Q: What chemical problem does this site on the bacterial sulfur reduction protein DsrE pose for a nanobody?

A: It is a mostly helical surface where phenylalanines and small aliphatic residues lie beside polar and charged groups. A binder has to cover the oily part without burying polar atoms that lack partners. The structures and outcomes here are all computed, plausible but unconfirmed by measurement.

Q: These are the sequences, numbered sequentially along each chain rather than by an antibody scheme.

Target: MAKKKILSVLSHTEYGNLEDSDIGLFASAFAPVAGSQVTILLAGDAVNYGVRGQEGTGIEIAGGKVQPGFLIETDIRSVQQANIPVYAFTEDLAERGIEASELVEGIETISRKEYGRFVDRFDTVWNW

Starting nanobody: EVQLVESGGGLVQAGGSLRLSCVASGIGANINNAAWYRQPPGNERDWVATIFGHRTFYADSVKGRFTVSRDNAKNTLYLQMNSLEPEDTATYYCWDYATQIWGQGTLVTVSS

Here is the predicted structure of the unmutated complex.
């Protein structure tokens, strides 16, 4: 019937996760196949996922070889290509010295003061 | 209008291999983020594998046996299926995340 609207809040994500990915980010990317509409909100340290030029953890091979990681922005751009909007909290960006102009194009910002109205637009909230 | 067409299905002996293809066509067609699903006879459609960005993901039941890949120059998604079992019998569908469309399906039958 109507698509379930999910707000997926990423707040515990750091660069260089063990598998060079965030489980919350990819769980969010899979939900539309089941008929859900997903929106991602970057909070806390996870706002760094939205910054261009950030790299995930490389792979160390043979006891000293460092394989460079991937650009984390490519994960965000892939999510956007799947028609999943991405937002970030203005205050969380400011606390970390991140300007809106440093973000991947298309990421929108919202104030934490607006969160109550924002969250009311969704049927379910996932916290990661 | 984008269309997805699967091919490569057929009858195969248990232990055998098949390679499925899913070709995207139409104006603006581009397979970037895509998945394989399968529908066993009389059952619901189950997730098999996903390629998303540079990453791949697999259902536990197919890990180590199936490999998803893509050839952007050919606008084609592939599923290499090795060590096939009768339980892999299903109609296999591809799914495009951007357009949220399904292909028509290709039947795979694995005989014991």
């Amino acid at each position: 019937m109507a698509k379930k609207k999910i707000l997926s809040v990423l707040s515990h994500t750091e660069y260089g996760n063990l598998e060079d990915s965030d489980i919350g980010l990819f769980a969010s990317a899979f939900a539309p196949v089941a008929g859900s509409q997903v929106t991602i909100l970057l909070a806390g340290d996870a706002v760094n996922y939205g910054v261009r030029g950030q790299e995930g953890t490389g792979i160390e091979i043979a006891g000293g070889k460092v394989q460079p990681g991937f650009l984390i922005e490519t994960d965000i751009r892939s999510v956007q290509q799947a028609n999943i909007p991405v937002y970030a909290f203005t205050e969380d960006l400011a606390e970390r010295g991140i300007e809106a102009s440093e973000l991947v194009e298309g990421i929108e910002t919202i104030s934490r003061k607006e969160y109550g109205r924002f969250v009311d637009r969704f049927d379910t909230v996932w916290n990661w | 209008e984008v269309q997805l067409v699967e091919s490569g299905g057929g009858l195969v002996q248990a232990g055998g291999s098949l390679r499925l293809s899913c070709v995207a066509s139409g104006i603006g067609a581009n397979i970037n983020n895509a998945a394989w699903y399968r529908q066993p006879p009389g059952n619901e459609r189950d997730w098999v594998a996903t390629i998303f960005g540079h990453r791949t993901f697999y259902a536990d039941s197919v890990k180590g046996r199936f490999t998803v890949s893509r050839d952007n120059a050919k606008n084609t998604l592939y599923l290499q299926m090795n060590s096939l079992e009768p339980e892999d019998t299903a109609t296999y569908y591809c799914w495009d995340y951007a357009t949220q469309i399904w292909g028509q399906g290709t039947l795979v039958t694995v005989s014991s």

Each mutant is made from the incumbent, the best design so far, and compared with it. Does valine in place of the binder's Gln100 improve binding?

A: No, a regression is predicted. Gln100, in CDR3, hydrogen-bonds to the target's Lys3. Valine's side chain cannot do that, which may be why the mutant has no reliable pose. The starting design stays the incumbent.

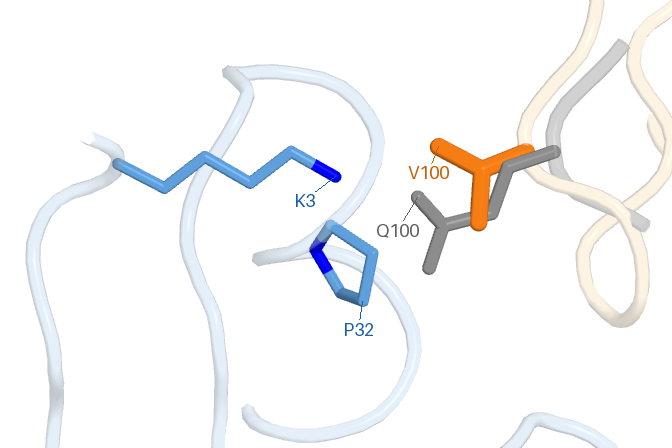
Valine in place of Gln100 near the target's Lys3 and Pro32, with the old side chain gray, the new one orange and target residues blue. Dashes in these pictures mark polar contacts in a single prediction; the discussion ignores those that don't recur across predictions.

Q: How is binding affected by valine in place of Thr50 together with asparagine in place of Phe57, both in CDR2?

A: Positively, by prediction, and this mutant becomes the incumbent. Valine keeps threonine's contact with the target's Phe30, offering it a methyl instead of a hydroxyl. Phe57 touched the target's Phe26 and Phe30, whereas asparagine touches only Phe26.

The neighbors adjust too. The binder's Trp47 gains the target's Phe30 and Val33, and its Tyr97 trades Phe30 for a hydrogen bond to the target's Ala29 backbone. The binder's Arg55 and Trp95 leave the target's Phe70 and Val33, respectively. Neither substitution can be credited alone.

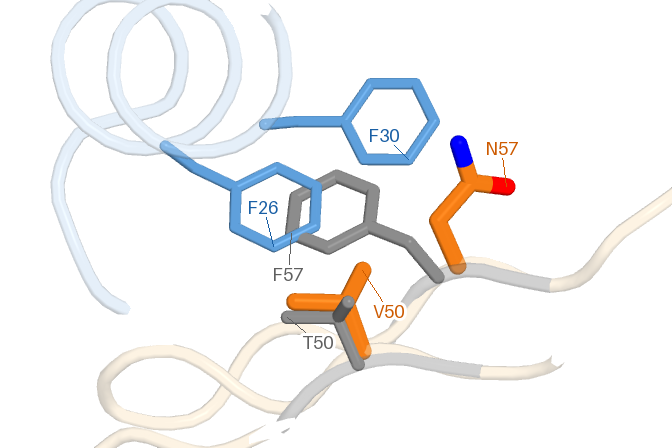
An overlay of valine in place of Thr50 and asparagine in place of Phe57, beside the target's Phe26 and Phe30.

Q: If we put threonine in place of Tyr97, does the binder hold on any differently?

A: Yes, it is predicted to lose hold badly. Besides its hydrogen bond, this CDR3 tyrosine rests against the target's Ala29, Val33 and Ala82. Threonine is probably too short to span them, and no dependable pose emerges. Tyrosine stays.

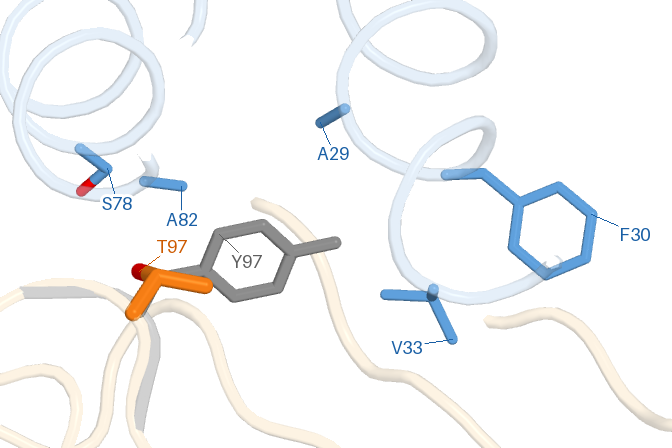
An overlay of threonine in place of Tyr97, with the target's Ala29, Val33 and Ala82.

Q: With serine in place of Phe52, is binding tightened or loosened?

A: Greatly loosened, by the look of the prediction. Phe52, in CDR2, covers the target's Ala29, Ser78 and Val79. A small polar serine would leave that largely nonpolar patch unfilled, which may explain why the mutant finds no settled position. It is dropped.

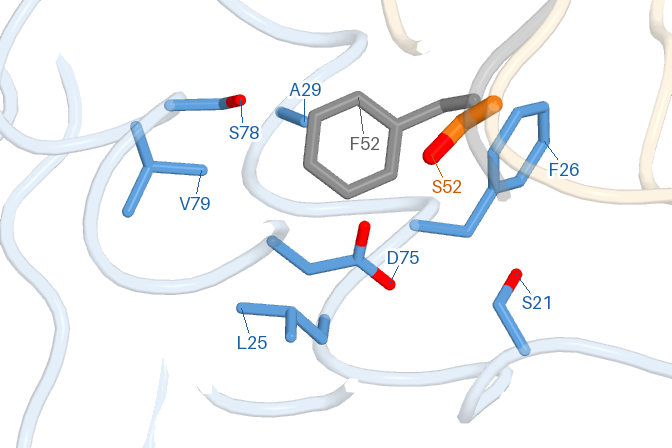
An overlay of serine in place of Phe52, with the target's Phe26, Ala29, Ser78 and Val79.

Q: Is methionine in place of Thr56 an improvement?

A: No; predicted binding is neither better nor worse. Neither side chain makes lasting contact with the target from this CDR2 position, so the extra nonpolar length seems to have nothing to cover. Threonine stays.

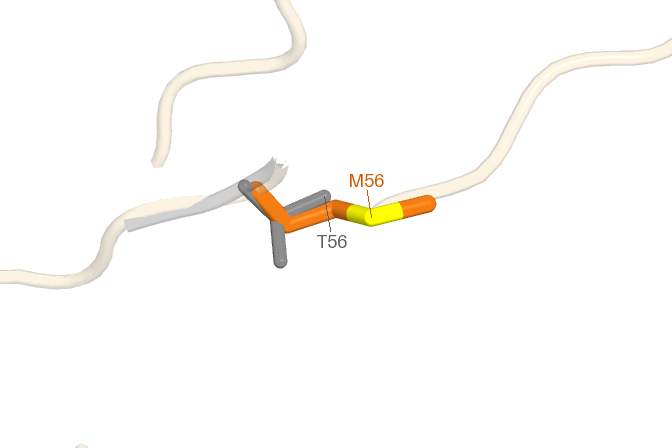
An overlay of methionine in place of Thr56, with no target residue close enough to draw.

Q: What does phenylalanine in place of Tyr97 do to binding?

A: It helps, according to the model, and this mutant is the new incumbent. Removing the hydroxyl gives up the hydrogen bond to the target's Ala29. The ring keeps the target's Val33 and Ala82 and now lies against Pro32 instead of Ala29. A buried hydroxyl must shed its water, and in these oily surroundings the bond may not have repaid that cost.

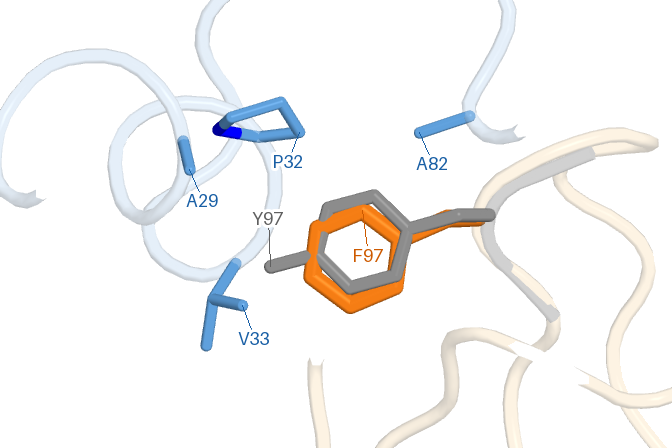
An overlay of phenylalanine in place of Tyr97, among the target's Ala29, Pro32, Val33 and Ala82.

Q: Does the binder's hold change with tyrosine in place of Asn33?

A: Yes, its predicted hold is far weaker. Asn33, in CDR1, hydrogen-bonds to the backbone of the target's Ser78. Tyrosine carries its polar group much farther out, so it probably misses that partner and crowds the helix. No trustworthy pose results, and asparagine is kept.

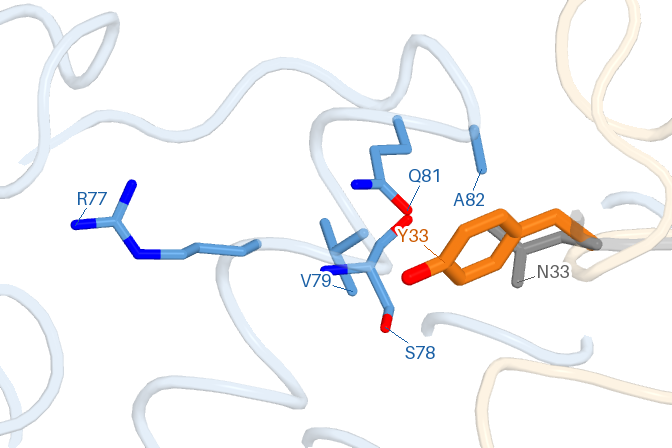
An overlay of tyrosine in place of Asn33, near the target's Ser78, Gln81 and Ala82.

Q: Does serine in place of Thr56 tighten or loosen binding?

A: It loosens it, in the prediction, so threonine remains. Neither residue steadily touches the target, and the contacts do not explain the loss.

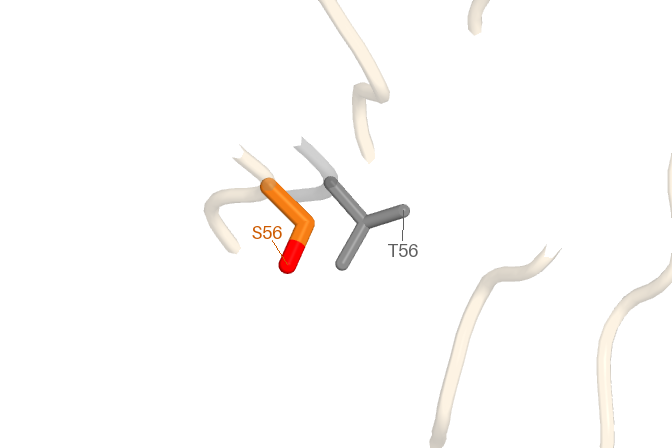
Serine in place of Thr56, with no target residue within drawing range.

Q: Does tryptophan in place of Phe97 represent an improvement?

A: No, the model shows a regression. Tryptophan keeps phenylalanine's contacts with the target's Pro32, Val33 and Ala82 and adds a hydrogen bond to the Ala29 backbone. Tyrosine made that bond too and also trails phenylalanine, suggesting that a smaller, wholly nonpolar ring fits better. Phe97 stays.

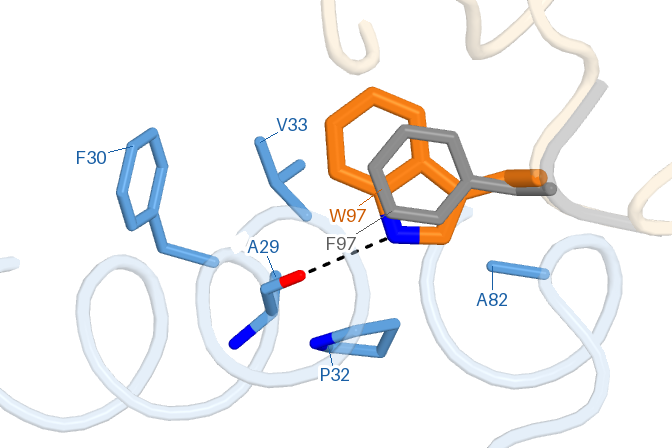
Tryptophan in place of Phe97, among the target's Ala29, Pro32, Val33 and Ala82.

Q: How is binding affected when tryptophan in place of Phe97 comes with leucine in place of Ala98?

A: Very negatively, as computed, and the pair is dropped. In the incumbent, Phe97 sits against the target's Pro32, Val33 and Ala82, while Ala98 hydrogen-bonds through its backbone to the target's Asn83. The mutant has no reliable pose. Tryptophan alone costs less, so leucine seems to add harm in this pairing, perhaps by crowding CDR3 away from the target.

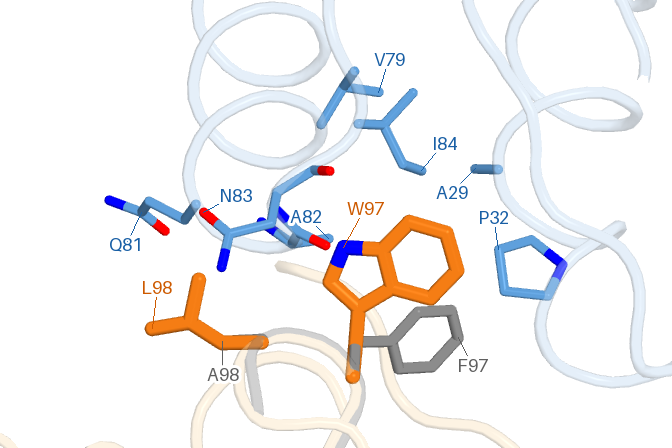
An overlay of tryptophan in place of Phe97 and leucine in place of Ala98, with the target's Pro32, Ala82 and Asn83.

Q: If we swap in tyrosine in place of Arg55, does the binder hold on differently?

A: Yes, it is expected to lose some hold. Arg55, in CDR2, leans on the target's Phe26 and forms a salt bridge with Asp75. Tyrosine touches the target's Ser21, Phe26 and Asp75, and hydrogen-bonds to Tyr15, Asp75 and the Asp22 backbone. These neutral contacts apparently do not make up for a flexible, positive side chain near an acidic residue. Arginine stays.

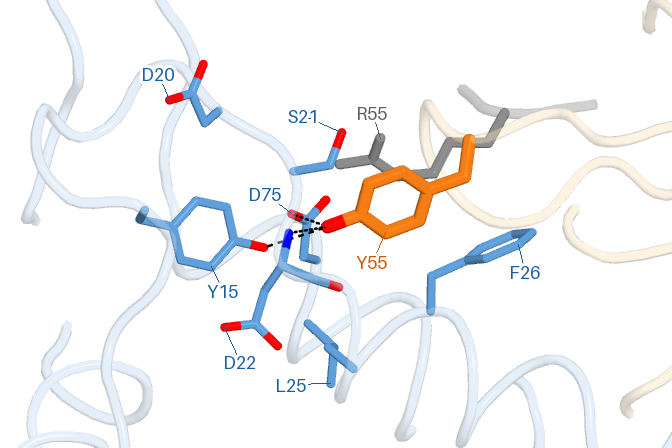
Tyrosine in place of Arg55, with the target's Tyr15, Ser21, Asp22, Phe26 and Asp75.

Q: With proline in place of Trp95, is binding tighter or looser?

A: Much looser, going by the model. Trp95, at the base of CDR3, touches the target's Pro32. Proline removes the large ring and restricts the backbone, so either lost packing or a distorted loop could explain why the pose becomes uncertain. The incumbent stands.

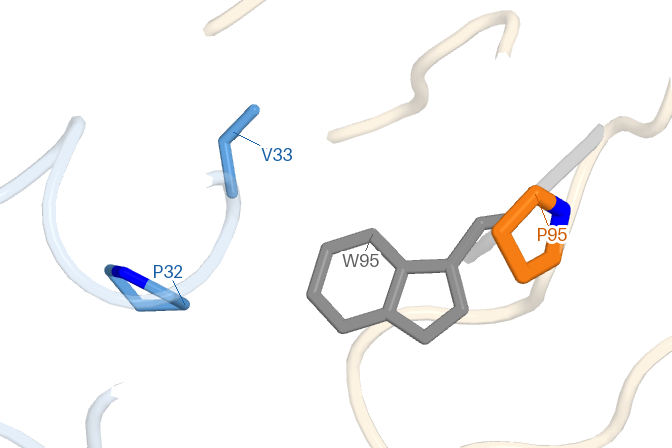
An overlay of proline in place of Trp95, beside the target's Pro32 and Val33.

Q: Is binding improved by alanine in place of Phe97?

A: No, a large regression is predicted, with no convincing pose. A methyl cannot cover the target's Pro32, Val33 and Ala82 as the ring does. As with threonine, the likely trouble is unfilled space, so phenylalanine is retained.

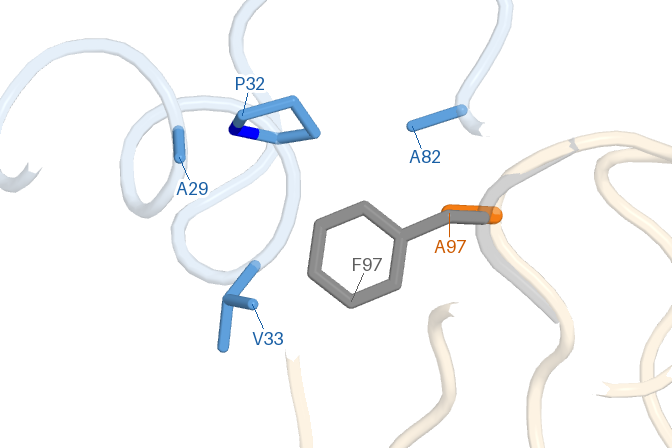
An overlay of alanine in place of Phe97, with the target's Ala29, Pro32, Val33 and Ala82.

Q: How does isoleucine in place of Phe52 affect binding?

A: Positively, in the model, making this mutant the incumbent. Phenylalanine touched the target's Ala29, Ser78, Val79 and Ala82. Isoleucine keeps the first two and exchanges the others for Phe26 and Phe30. The binder's Asn57 also gains the target's Phe30, while its Trp47 loses Phe30 and its Trp95 loses Pro32. Given serine's result, the position seems to need nonpolar bulk, with a branched chain fitting against the target's rings better than another ring does.

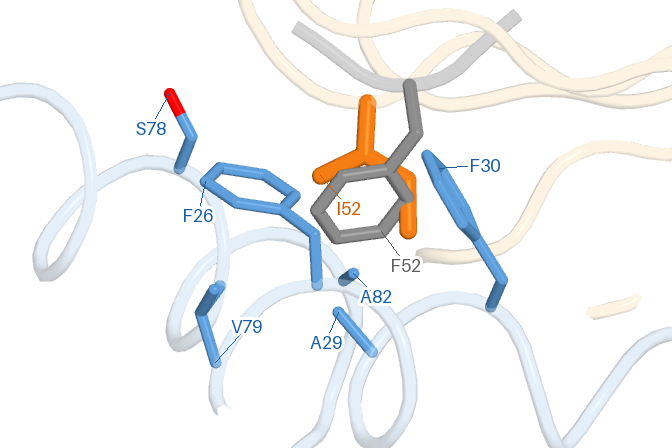
Isoleucine in place of Phe52, with the target's Phe26, Ala29, Phe30 and Ser78.

Q: On this incumbent, does serine in place of Thr56 change the binder's hold?

A: Not really; the prediction is about the same as before. Either residue only grazes the target's Phe30. The binder's Trp47 gains the target's Ala34, and its Arg55 exchanges the Asp75 salt bridge for a hydrogen bond to the target's Ser21, so that bridge may be replaceable. The same substitution cost something earlier, so its effect may depend on the surrounding design. Threonine stays.

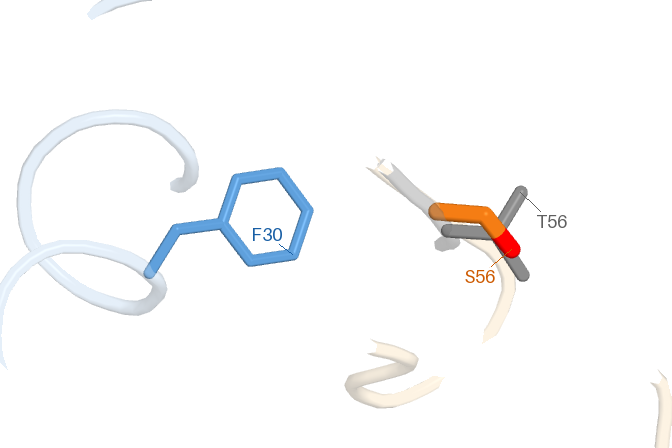
Serine in place of Thr56, near the target's Phe30.

Q: With leucine in place of Phe97 and serine in place of Thr99, is binding tightened or loosened?

A: Sharply loosened, by the look of the model, and the incumbent is unchanged. Leucine touches the target's Ala29 and Ala82 but gives up Pro32, Val33 and a backbone hydrogen bond to Asn83. Thr99, also in CDR3, brushed Asn83, whereas serine has no lasting contact.

The whole binder shifts. Its Asn33 leaves the target's Ala82 and bonds to Ser78's side chain instead of its backbone, and its Ile52 leaves Ser78. Its Trp47 gains the target's Phe30, and its His54 backbone bonds to the target's Ser21. Losing the ring would fit the other results at position 97, but the two substitutions cannot be separated.

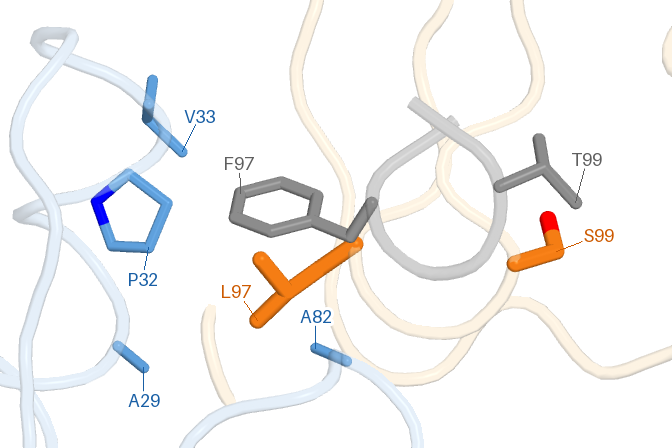
Leucine in place of Phe97 and serine in place of Thr99, with the target's Ala29, Pro32, Val33 and Ala82.

Q: Does valine in place of Arg55 make a better binder?

A: No, it is predicted to be far worse, and is not kept. Arginine lies along the target's Phe26 and pairs with Asp75, while the valine mutant has no credible pose. Tyrosine still reaches both and loses less, suggesting that length and a polar tip matter here.

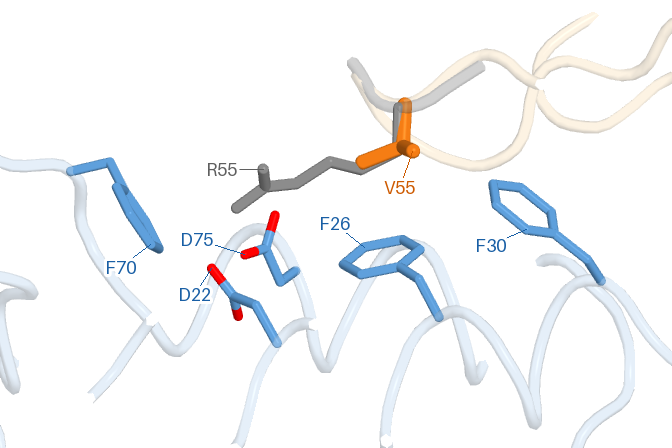
An overlay of valine in place of Arg55, with the target's Asp22, Phe26 and Asp75.

Q: Which design is best overall?

A: The one with valine in place of Thr50, isoleucine in place of Phe52, asparagine in place of Phe57 and phenylalanine in place of Tyr97. It is predicted to bind far better than the start, with a confidently modelled interface.

Final nanobody: EVQLVESGGGLVQAGGSLRLSCVASGIGANINNAAWYRQPPGNERDWVAVIIGHRTNYADSVKGRFTVSRDNAKNTLYLQMNSLEPEDTATYYCWDFATQIWGQGTLVTVSS

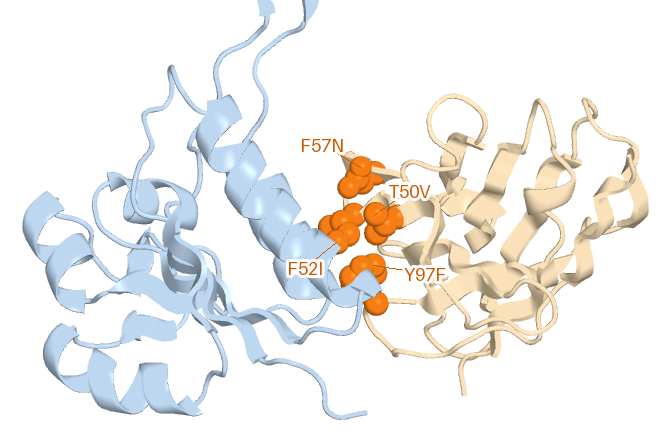
The whole final complex, with the target pale blue, the binder pale orange and the side chains that differ from the start as orange spheres.

Q: What does this target want from a binder?

A: The predictions favor well-fitted nonpolar cover. On the binder, that means phenylalanine at 97 against the target's Pro32, Val33 and Ala82, and isoleucine at 52 against its Phe26, Ala29 and Phe30. The binder's Val50 and Asn57, supported only as a pair, also meet Phe30, while its framework Tyr37 and Trp47 meet Val33.

Around that core, they favor compact Asn33 bonding to the target's Ser78 backbone, long, positive Arg55 near its Asp75, and small Ala98 with its backbone toward its Asn83. The binder's Trp95 and Gln100 look worth keeping, and position 56 offers no gain in these mutants.

They disfavor small side chains at binder positions 52, 55 and 97, a bulky ring at 33, proline at 95, and adding hydrogen bonds at the expense of nonpolar fit or charge.